The target is the transcriptional regulator MraZ from Roseobacteraceae, possibly just one domain of it: MEREFTGVSRNKVDGKGRVSIPVKFRRVLQNCDADYTPDSPIRLHITFGDPSKRFLECWSADAYARLLARISAMKSGSAQKRIMSYYYKTMSETVTLDDTGRLVLSQELRDKIALDEEAAFEGHGEKFHILSPAEADQQAAAFAALLAELGQGDEHFDALSLLPDDPAPAGAE

The starting design is a minibinder of 67 residues: MTEKEAIKEARNAYFEAQKALVKLMKAAGGDDEESNEAKLAIFYERERVDKAYSREIKRIRKEFKNQ

The two are predicted to dock like this:
């Protein structure tokens, strides 16, 4: 059962801002929604409050509930809680997919991420991103530069070496 | 200049302004009261920039619609 958003894809955005959500991502949205039934539309939560992010963050219902619970547990009155509440509670939209697996992105959301005729989709575990193809390409180039820096010119660099050594088994208690 | 080009210029300026404010937010990276007040001030400036961008996009679209 797919419970994490993984992989990349691209779909056209029509003149009204409609775009198809990848089939794999629709399955995760269904599997990670405790209230989902076959008679209800698939839903997700789009957060768009952090203006430094050139992408929309799209959350499953279960992942969004966990995020909100963590924000609610932050110290009342703290600057951090006010900022996180604004970014993720206030600047948030719950949307549903139509019968064909499409959602409508408002003109405002498309302008925030410079989305034109095509949208890129990137899985990031508990959430996925919607962004422009140009931004996706720019991020890929920046990531390649980071990997080159981390490898320090070592032609045998293997990114799996970034994983920590195997932790002690949880069952060894 | 076309509407599309004018919007692209506004988007680029907006992204650069927000990138600069993120750097400033990182520079204010303590947990004491003064650092938290600076973070809030920077947060409000990011919100102001976001609102100014939204107004400019609306202005551009209105301008070219009236042609």
């Amino acid at each position: 059962m797919e419970r994490e958003f993984t992989g990349v894809s691209r779909n056209k955005v029509d003149g009204k801002g409609r775009v198809s959500i990848p089939v794999k991502f629709r399955r995760v949205l269904q599997n990670c929604d405790a209230d989902y039934t076959p008679d209800s539309p698939i839903r997700l939560h789009i957060t768009f409050g952090d203006p430094s992010k050139r992408f929309l963050e799209c959350w499953s219902a279960d992942a969004y509930a966990r995020l909100l619970a963590r924000i609610s547990a932050m110290k009342s009155g703290s600057a951090q809680k006010r900022i996180m509440s604004y970014y993720y509670k206030t600047m948030s939209e719950t949307v549903t997919l139509d019968d064909t697996g499409r959602l409508v992105l408002s003109q405002e959301l498309r302008d925030k991420i410079a989305l034109d005729e095509e949208a890129a989709f990137e899985g990031h575990g508990e959430k996925f991103h919607i962004l422009s193809p140009a931004e996706a390409d720019q991020q890929a180039a920046a990531f390649a530069a980071l990997l080159a820096e981390l490898g320090q010119g070592d032609e045998h660099f293997d990114a799996l070496s970034l994983l920590p050594d195997d932790p002690a088994p949880a069952g060894a208690e | 200049m076309t509407e599309k080009e004018a919007i692209k210029e506004a988007r680029n300026a907006y992204f650069e302004a927000q990138k600069a404010l993120v750097k400033l937010m990182k520079a204010a990276g303590g947990d004491d009261e003064e650092s938290n007040e600076a973070k809030l001030a920077i947060f409000y400036e990011r919100e102001r920039v976001d609102k100014a961008y939204s107004r400019e996009i609306k202005r551009i679209r209105k301008e070219f619609k009236n042609q």

The site has a helical stretch where target Ala79, Ile83, Tyr86 and Tyr87 offer nonpolar and aromatic surface beside Gln80 and Arg82. A target loop supplies Pro51, Ser52 and Arg54, and a heavily charged segment runs from Gln107 to Asp116. The binder has two helices joined by a loop, and initially it cannot be placed on the target with confidence. Every structure and binding effect here is computed, not measured. Each trial modifies the best design so far, which I call the baseline.

Trial 1 combines p.Phe15Leu and p.Tyr53Phe, and the model suggests they leave affinity about where it was. On binder helix 1, Leu15 rests against target Arg54, while Phe53 on helix 2 only grazes target Asp111. With no reliable starting pose, there are no earlier contacts to compare. Neither change is kept.

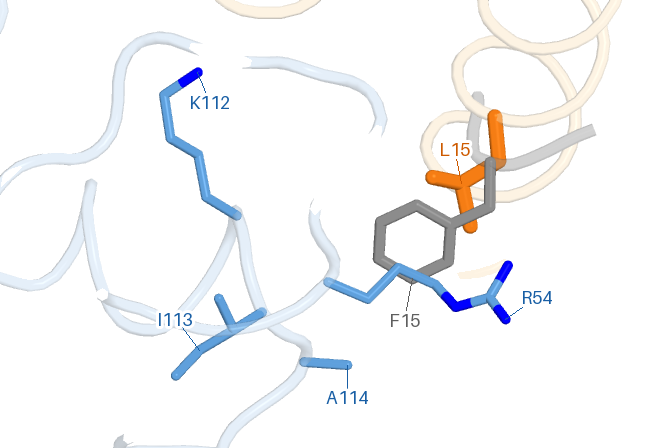
Here p.Phe15Leu is shown with the old side chain gray, the new one orange, and target Arg54, Lys112, Ile113 and Ala114 blue. Here and below, any dashes link polar atoms that lie close in one sampled model; the text follows the consensus of the predictions, so the two can differ.

Trial 2 makes p.Lys19Glu and p.Lys39Met, and there is reason to expect stronger binding. Glu19 on binder helix 1 forms a salt bridge with target Arg54, where lysine would have offered a like charge. Met39 on helix 2 lies against target Ala79, Gln80 and Ile83, a largely nonpolar patch that probably suits an uncharged chain. Either change could be responsible, and both enter the baseline.

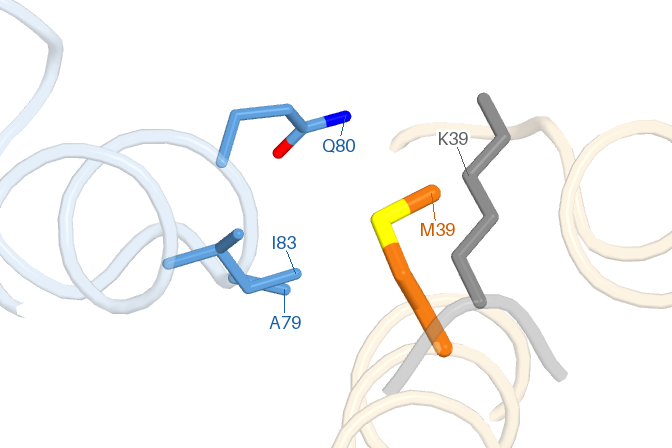
The change p.Lys39Met is drawn with target Ala79, Gln80 and Ile83.

Trial 3 tests p.Met39Asp with p.Phe43Leu, after which the predicted interface is far less stable. In the baseline, binder Met39 covers the patch around target Ala79, and binder Phe43 meets target Ile83, Tyr86 and Tyr87. The variant has no dependable pose. Putting a charge on nonpolar surface while shrinking its neighbour is a likely cause, and the baseline stands.

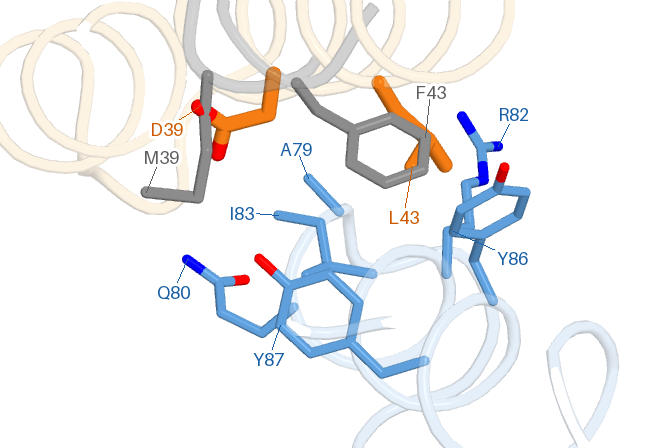
Both p.Met39Asp and p.Phe43Leu appear beside target Ala79, Ile83, Tyr86 and Tyr87.

Trial 4 pairs p.Gln18Trp with p.Glu47Met, and modelled affinity falls sharply. Binder Gln18 normally touches target Pro51, and binder Glu47 leans on target Tyr86. With the changes, the binder's placement becomes uncertain. Tryptophan may be too bulky beside the target loop, though the loss of glutamate could also matter. Both are dropped.

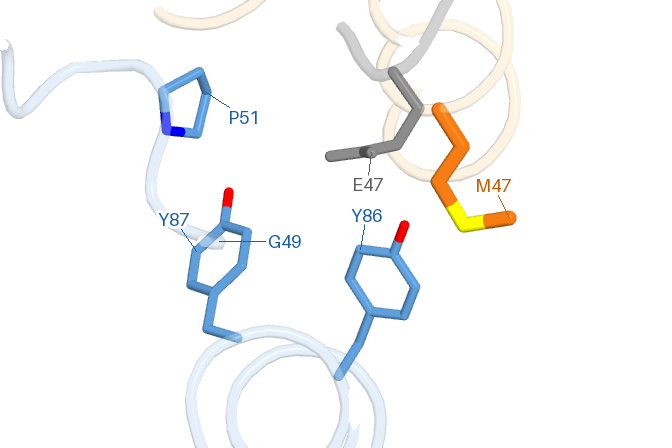
This view shows p.Glu47Met with target Pro51, Tyr86 and Tyr87.

Trial 5 introduces p.Leu40Ile and p.Asp50Phe, which are expected to weaken binding. Binder Leu40 reaches target Ala79 and Arg82, whereas isoleucine reaches only the alanine. Binder position 50 trades a salt bridge with target Lys112 for a ring against target Glu108, a poor chemical match. The pose also shifts, and binder Arg11 replaces Lys4 as the partner of target Asp116. The baseline stays.

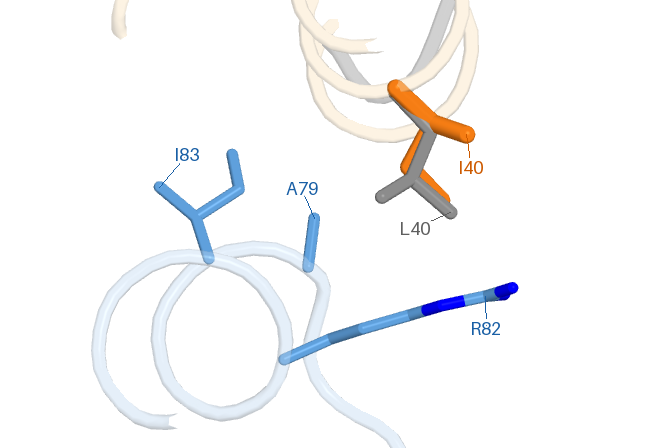
Target Ala79, Arg82 and Ile83 are shown around p.Leu40Ile.

Trial 6 brings p.Lys4Tyr and p.Asn36Tyr, and the modelled interface is plausibly less stable. Beforehand, binder Lys4 pairs with target Asp116, and binder Asn36 sits against target Ala79. Afterwards no trustworthy pose emerges. Tyrosine cannot supply the charge at the first position and may crowd the second, but the effects cannot be separated. Neither is retained.

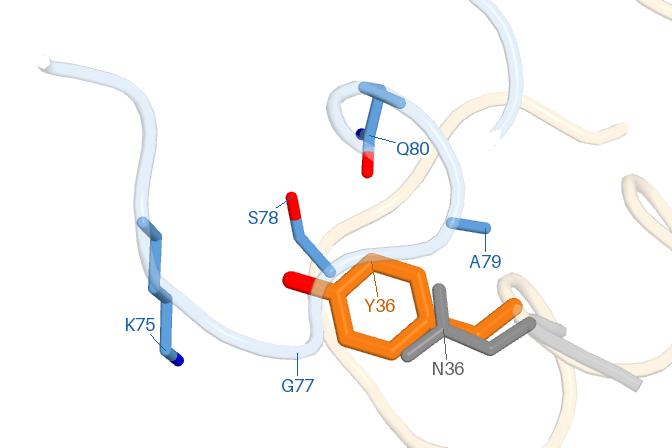
The change p.Asn36Tyr appears with target Ser78, Ala79 and Gln80.

Trial 7 tries p.Lys23Ala and p.Phe43Val, leaving predicted affinity roughly unchanged. Binder position 23 has no consistent target contact either way. Binder Val43 keeps target Ile83 but no longer reaches the two tyrosines. Elsewhere, binder Arg11 gains salt bridges to target Asp111 and Asp116, and binder Phe15 meets target Ala114, while binder Lys4 and Tyr14 lose contacts. The gains may offset the missing ring. The baseline is unchanged.

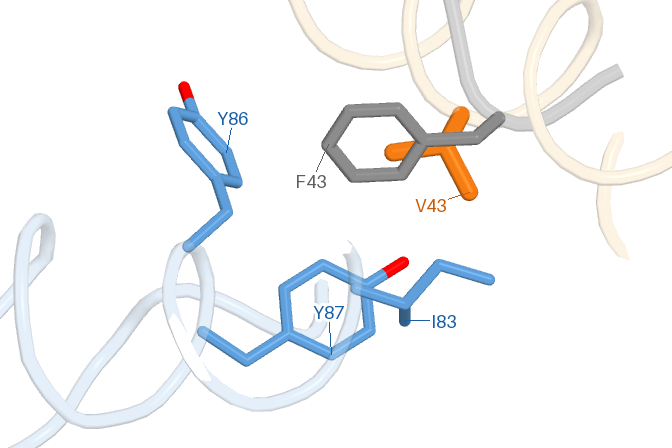
Here p.Phe43Val is drawn beside target Ile83, Tyr86 and Tyr87.

Trial 8 is p.Glu47Gln alone, and binding is expected to be neither stronger nor weaker. Both binder side chains lie against target Tyr86. They are nearly the same shape, so in this baseline the contact seems to tolerate losing the charge. Glutamate stays.

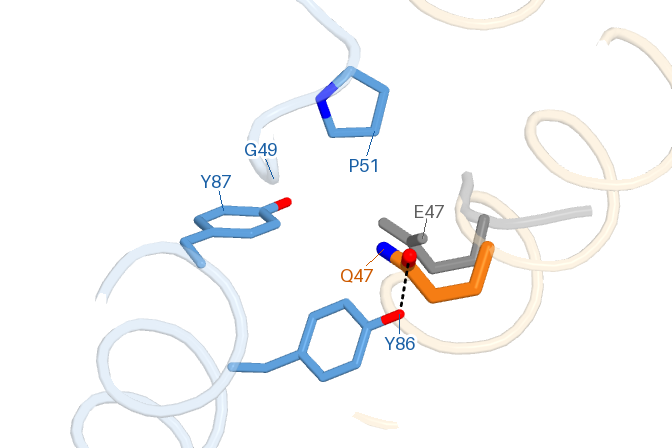
The view of p.Glu47Gln includes target Pro51, Tyr86 and Tyr87.

Trial 9 combines p.Glu19Asp and p.Asp31Thr, giving a computed interface about as stable as before. Binder Asp19, although shorter, still pairs with target Arg54. In the binder loop, Thr31 gives up a salt bridge to target Lys75, and binder Lys4 and Tyr14 let go of target Asp116 and Pro51, respectively. These contacts apparently contribute little overall. Neither change is adopted.

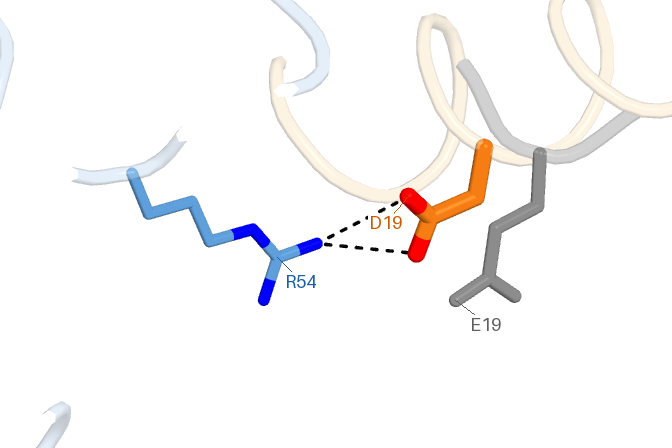
Target Arg54 is shown with p.Glu19Asp.

Trial 10 makes p.Phe15Leu and p.Phe43Glu, and the model suggests lower affinity. Binder Leu15 retains target Arg54 but loses Ser52. Binder Glu43 still touches target Ile83 and Tyr87, even hydrogen bonding to the latter, but loses Tyr86. That bond may not repay the cost of stripping water from a carboxylate, although the leucine could share the blame. The baseline holds.

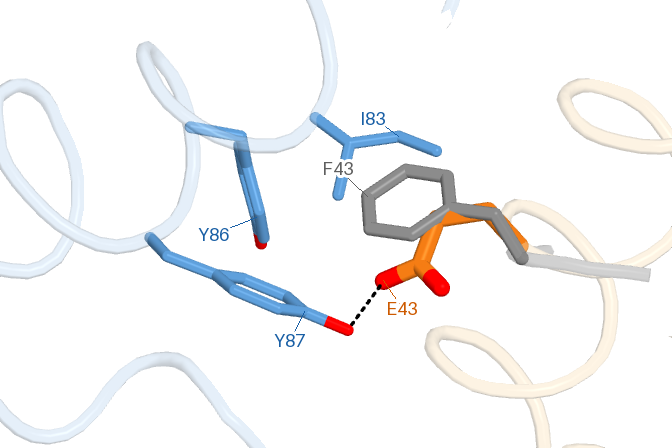
This close-up shows p.Phe43Glu with target Ile83, Tyr86 and Tyr87.

Trial 11 pairs p.Phe43Trp with p.Glu47Phe, and the predicted interface is much less stable. The original binder residues, one helical turn apart, both touch target Tyr86. Once both are enlarged, the binder cannot be placed reliably, perhaps because the rings compete for limited room. Both changes are discarded.

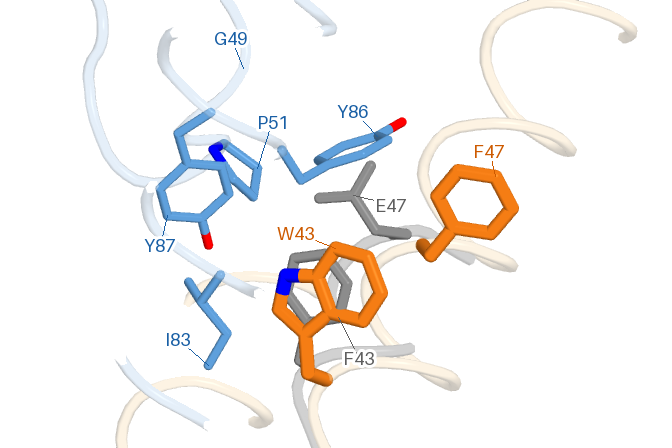
Both p.Phe43Trp and p.Glu47Phe are drawn with target Pro51, Ile83, Tyr86 and Tyr87.

Trial 12 is p.Arg46Gln alone, and there is reason to expect far stronger binding. Arg46 on binder helix 2 touches target Pro51 and hydrogen bonds to Ser52. Glutamine instead hydrogen bonds to target Tyr87. Other contacts adjust: binder Ile7 meets target Asp111, and binder Arg11 and Tyr14 meet target Lys112. Meanwhile binder Tyr14 leaves target Pro51, and binder Met39 leaves target Ile83. My inference is that a shorter, neutral hydrogen bonding group lets the helices seat more comfortably. This change joins the baseline.

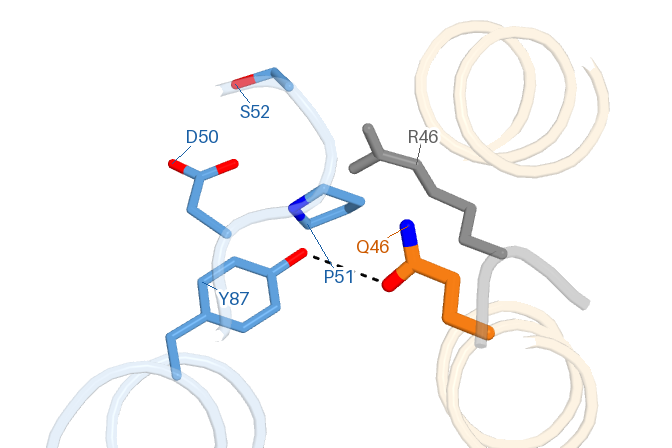
The change p.Arg46Gln is shown with target Asp50, Pro51, Ser52 and Tyr87.

Trial 13 tests p.Arg11Tyr with p.Phe43Val, and modelled affinity drops. Binder Arg11 lies along target Lys112 and Ala114 and hydrogen bonds to the Lys112 backbone, despite the nearby positive charge of target Arg54. Tyrosine contacts target Ile113 and Ala114 without that bond. At binder position 43, valine keeps target Ile83 but loses Arg82 and Tyr86. Valine was tolerated in trial 7, which casts suspicion on the tyrosine, but the baseline has changed since then. Neither is kept.

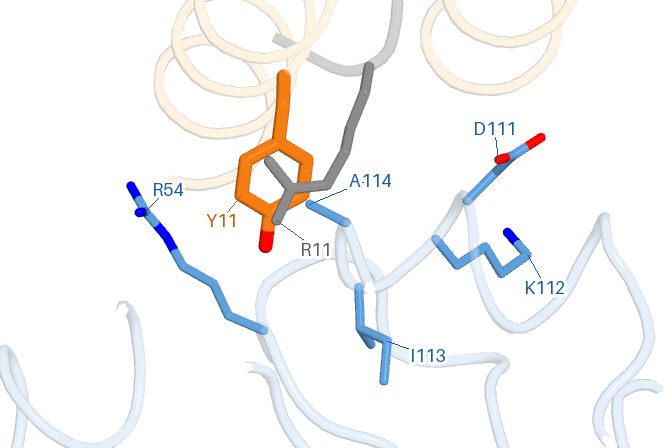
Here p.Arg11Tyr appears with target Arg54, Asp111, Lys112, Ile113 and Ala114.

Trial 14 introduces p.Met25Glu and p.Leu40Met, and much weaker binding is expected. In the baseline, binder Met25 contacts target Ile83, and binder Leu40 contacts target Ala79 and Arg82. The variant finds no convincing pose. A charge beside isoleucine is the obvious suspect, though flexible methionine may also fit less well than leucine. The baseline remains.

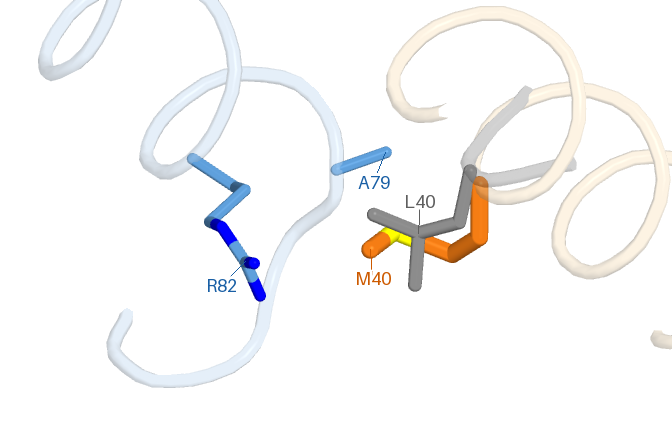
With the variant laid onto the earlier design's pose, p.Leu40Met is shown beside target Ala79 and Arg82.

Trial 15 is p.Ser54Phe alone, and the computed interface is far less stable. Ser54 on binder helix 2 has no lasting target contact, while phenylalanine presses against target Glu108. The ring might screen that acid from water, but the contacts do not explain so large a loss. Serine stays.

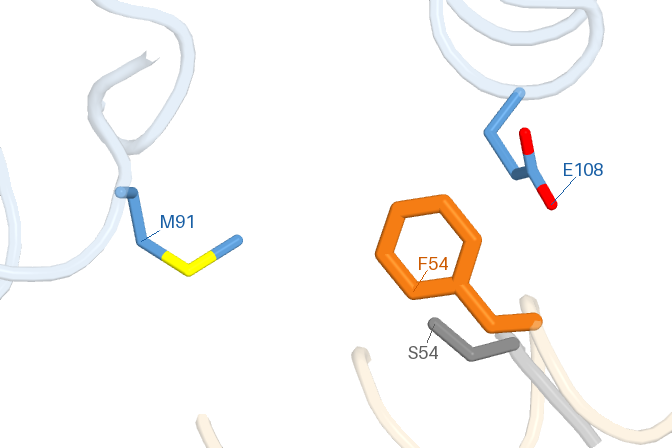
Target Met91 and Glu108 are drawn with p.Ser54Phe.

Trial 16 applies p.Glu47Gln to the current baseline, and the model suggests lower affinity. The contact with target Tyr86 persists, so the explanation may lie elsewhere. Binder Ile7 loses target Asp111, and binder Arg11 loses its bond to the target Lys112 backbone, yet binder Phe43, Gln46 and Asp50 gain contacts. No clear cause stands out. A change that was neutral in trial 8 is unfavorable alongside Gln46, and it is not kept.

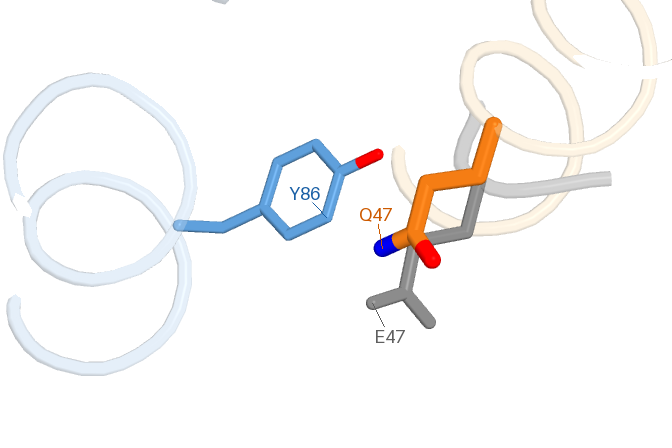
This view shows p.Glu47Gln beside target Tyr86.

Trial 17 combines p.Lys4Arg and p.Leu40Lys, with reason to expect far weaker binding. Binder Arg4 preserves the salt bridge to target Asp116. Binder Lys40, however, loses target Arg82 and scarcely reaches Ala79, and binder Asn36 loses its hold on target Ser78 and the Ala79 backbone. Replacing nonpolar packing with a positive charge near an arginine looks the likelier cause. Both changes are dropped.

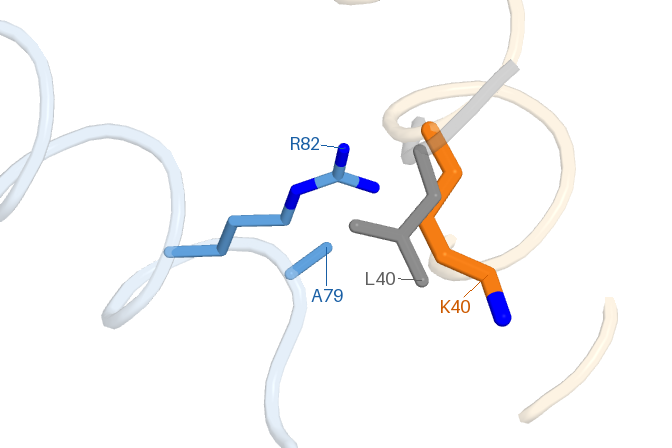
The change p.Leu40Lys is drawn with target Ala79 and Arg82.

Trial 18 makes p.Asn36Gln and p.Ile57Met, and the modelled interface is plausibly more stable. Binder Gln36 gives up target Ser78, keeps the hydrogen bond to the Ala79 backbone and adds one to Gln80. Binder Met57 settles against target Asp111, which isoleucine only brushed. Binder Arg11 gains salt bridges with target Asp111 and Asp116, as binder Ile7 and Lys4 release them. Extra reach may help at either changed position, and both are carried forward.

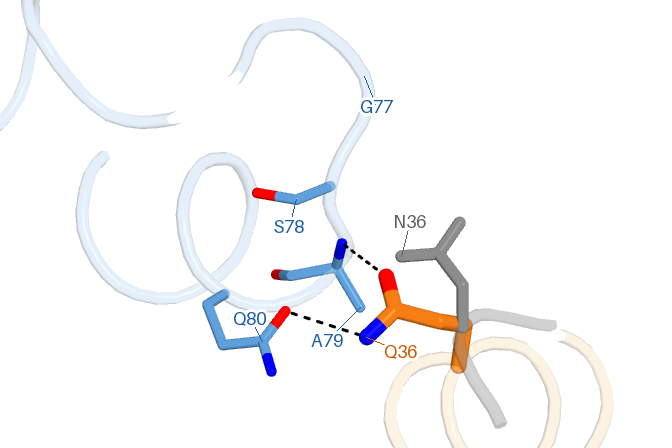
Here p.Asn36Gln appears with target Gly77, Ser78, Ala79 and Gln80.

Trial 19 pairs p.Phe15Ile with p.Asp50Gln, and predicted affinity is lower. Binder Phe15 spans target Arg54, Lys112 and Ala114, whereas isoleucine just skims Arg54. At binder position 50, the salt bridge to target Lys112 fades to a glancing contact. Binder Arg11 also exchanges its salt bridges for backbone hydrogen bonds. Lost packing and lost charge pairing could both contribute, and the baseline stands.

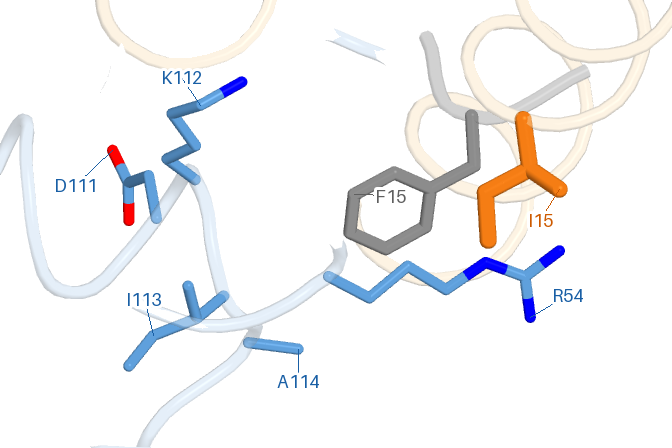
The view of p.Phe15Ile includes target Arg54, Lys112 and Ala114.

The best design is therefore the one from trial 18, carrying p.Lys19Glu, p.Asn36Gln, p.Lys39Met, p.Arg46Gln and p.Ile57Met. It has a confidently modelled interface and is predicted to bind far better than the start.

Its sequence is: MTEKEAIKEARNAYFEAQEALVKLMKAAGGDDEESQEAMLAIFYEQERVDKAYSREMKRIRKEFKNQ

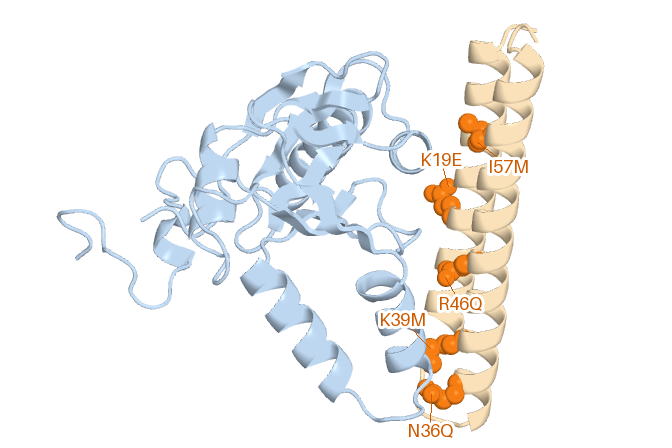
The final complex is shown with the target pale blue, the binder pale orange, and side chains that differ from the start as orange spheres.

Against this target, the predictions favor nonpolar side chains over the helix bearing Ala79, Ile83, Tyr86 and Tyr87, supplied by binder Met25, Met39, Leu40 and Phe43. Valine at binder position 43 is tolerated in one setting. Around that core they favor neutral hydrogen bonding groups, with binder Gln46 facing target Tyr87 and binder Gln36 facing target Ala79 and Gln80. Of the retained changes, only Gln46 has its benefit isolated. Binder Tyr44 and Glu47 flank the core at target Arg82 and Tyr86, while binder Gln18 and Val22 cover target Pro51.

At the charged segment, the favored design offers complementary charges: binder Arg11 for target Asp111 and Asp116, binder Arg61 for target Asp111, and binder Asp50 for target Lys112. Binder Phe15, Tyr53 and Met57 add broad or long side chains for packing. An acid at binder position 19 can pair with target Arg54, although that bridge is not among the final contacts.

The predictions argue against charges at binder positions 25, 39, 40 and 43, against enlarging 43 and 47 together, and against aromatic rings at 50 or 54, facing target Glu108. Large rings at binder positions 18 and 36 are also suspect. Apart from position 54, these warnings all come from paired changes, so they are less certain for any one residue.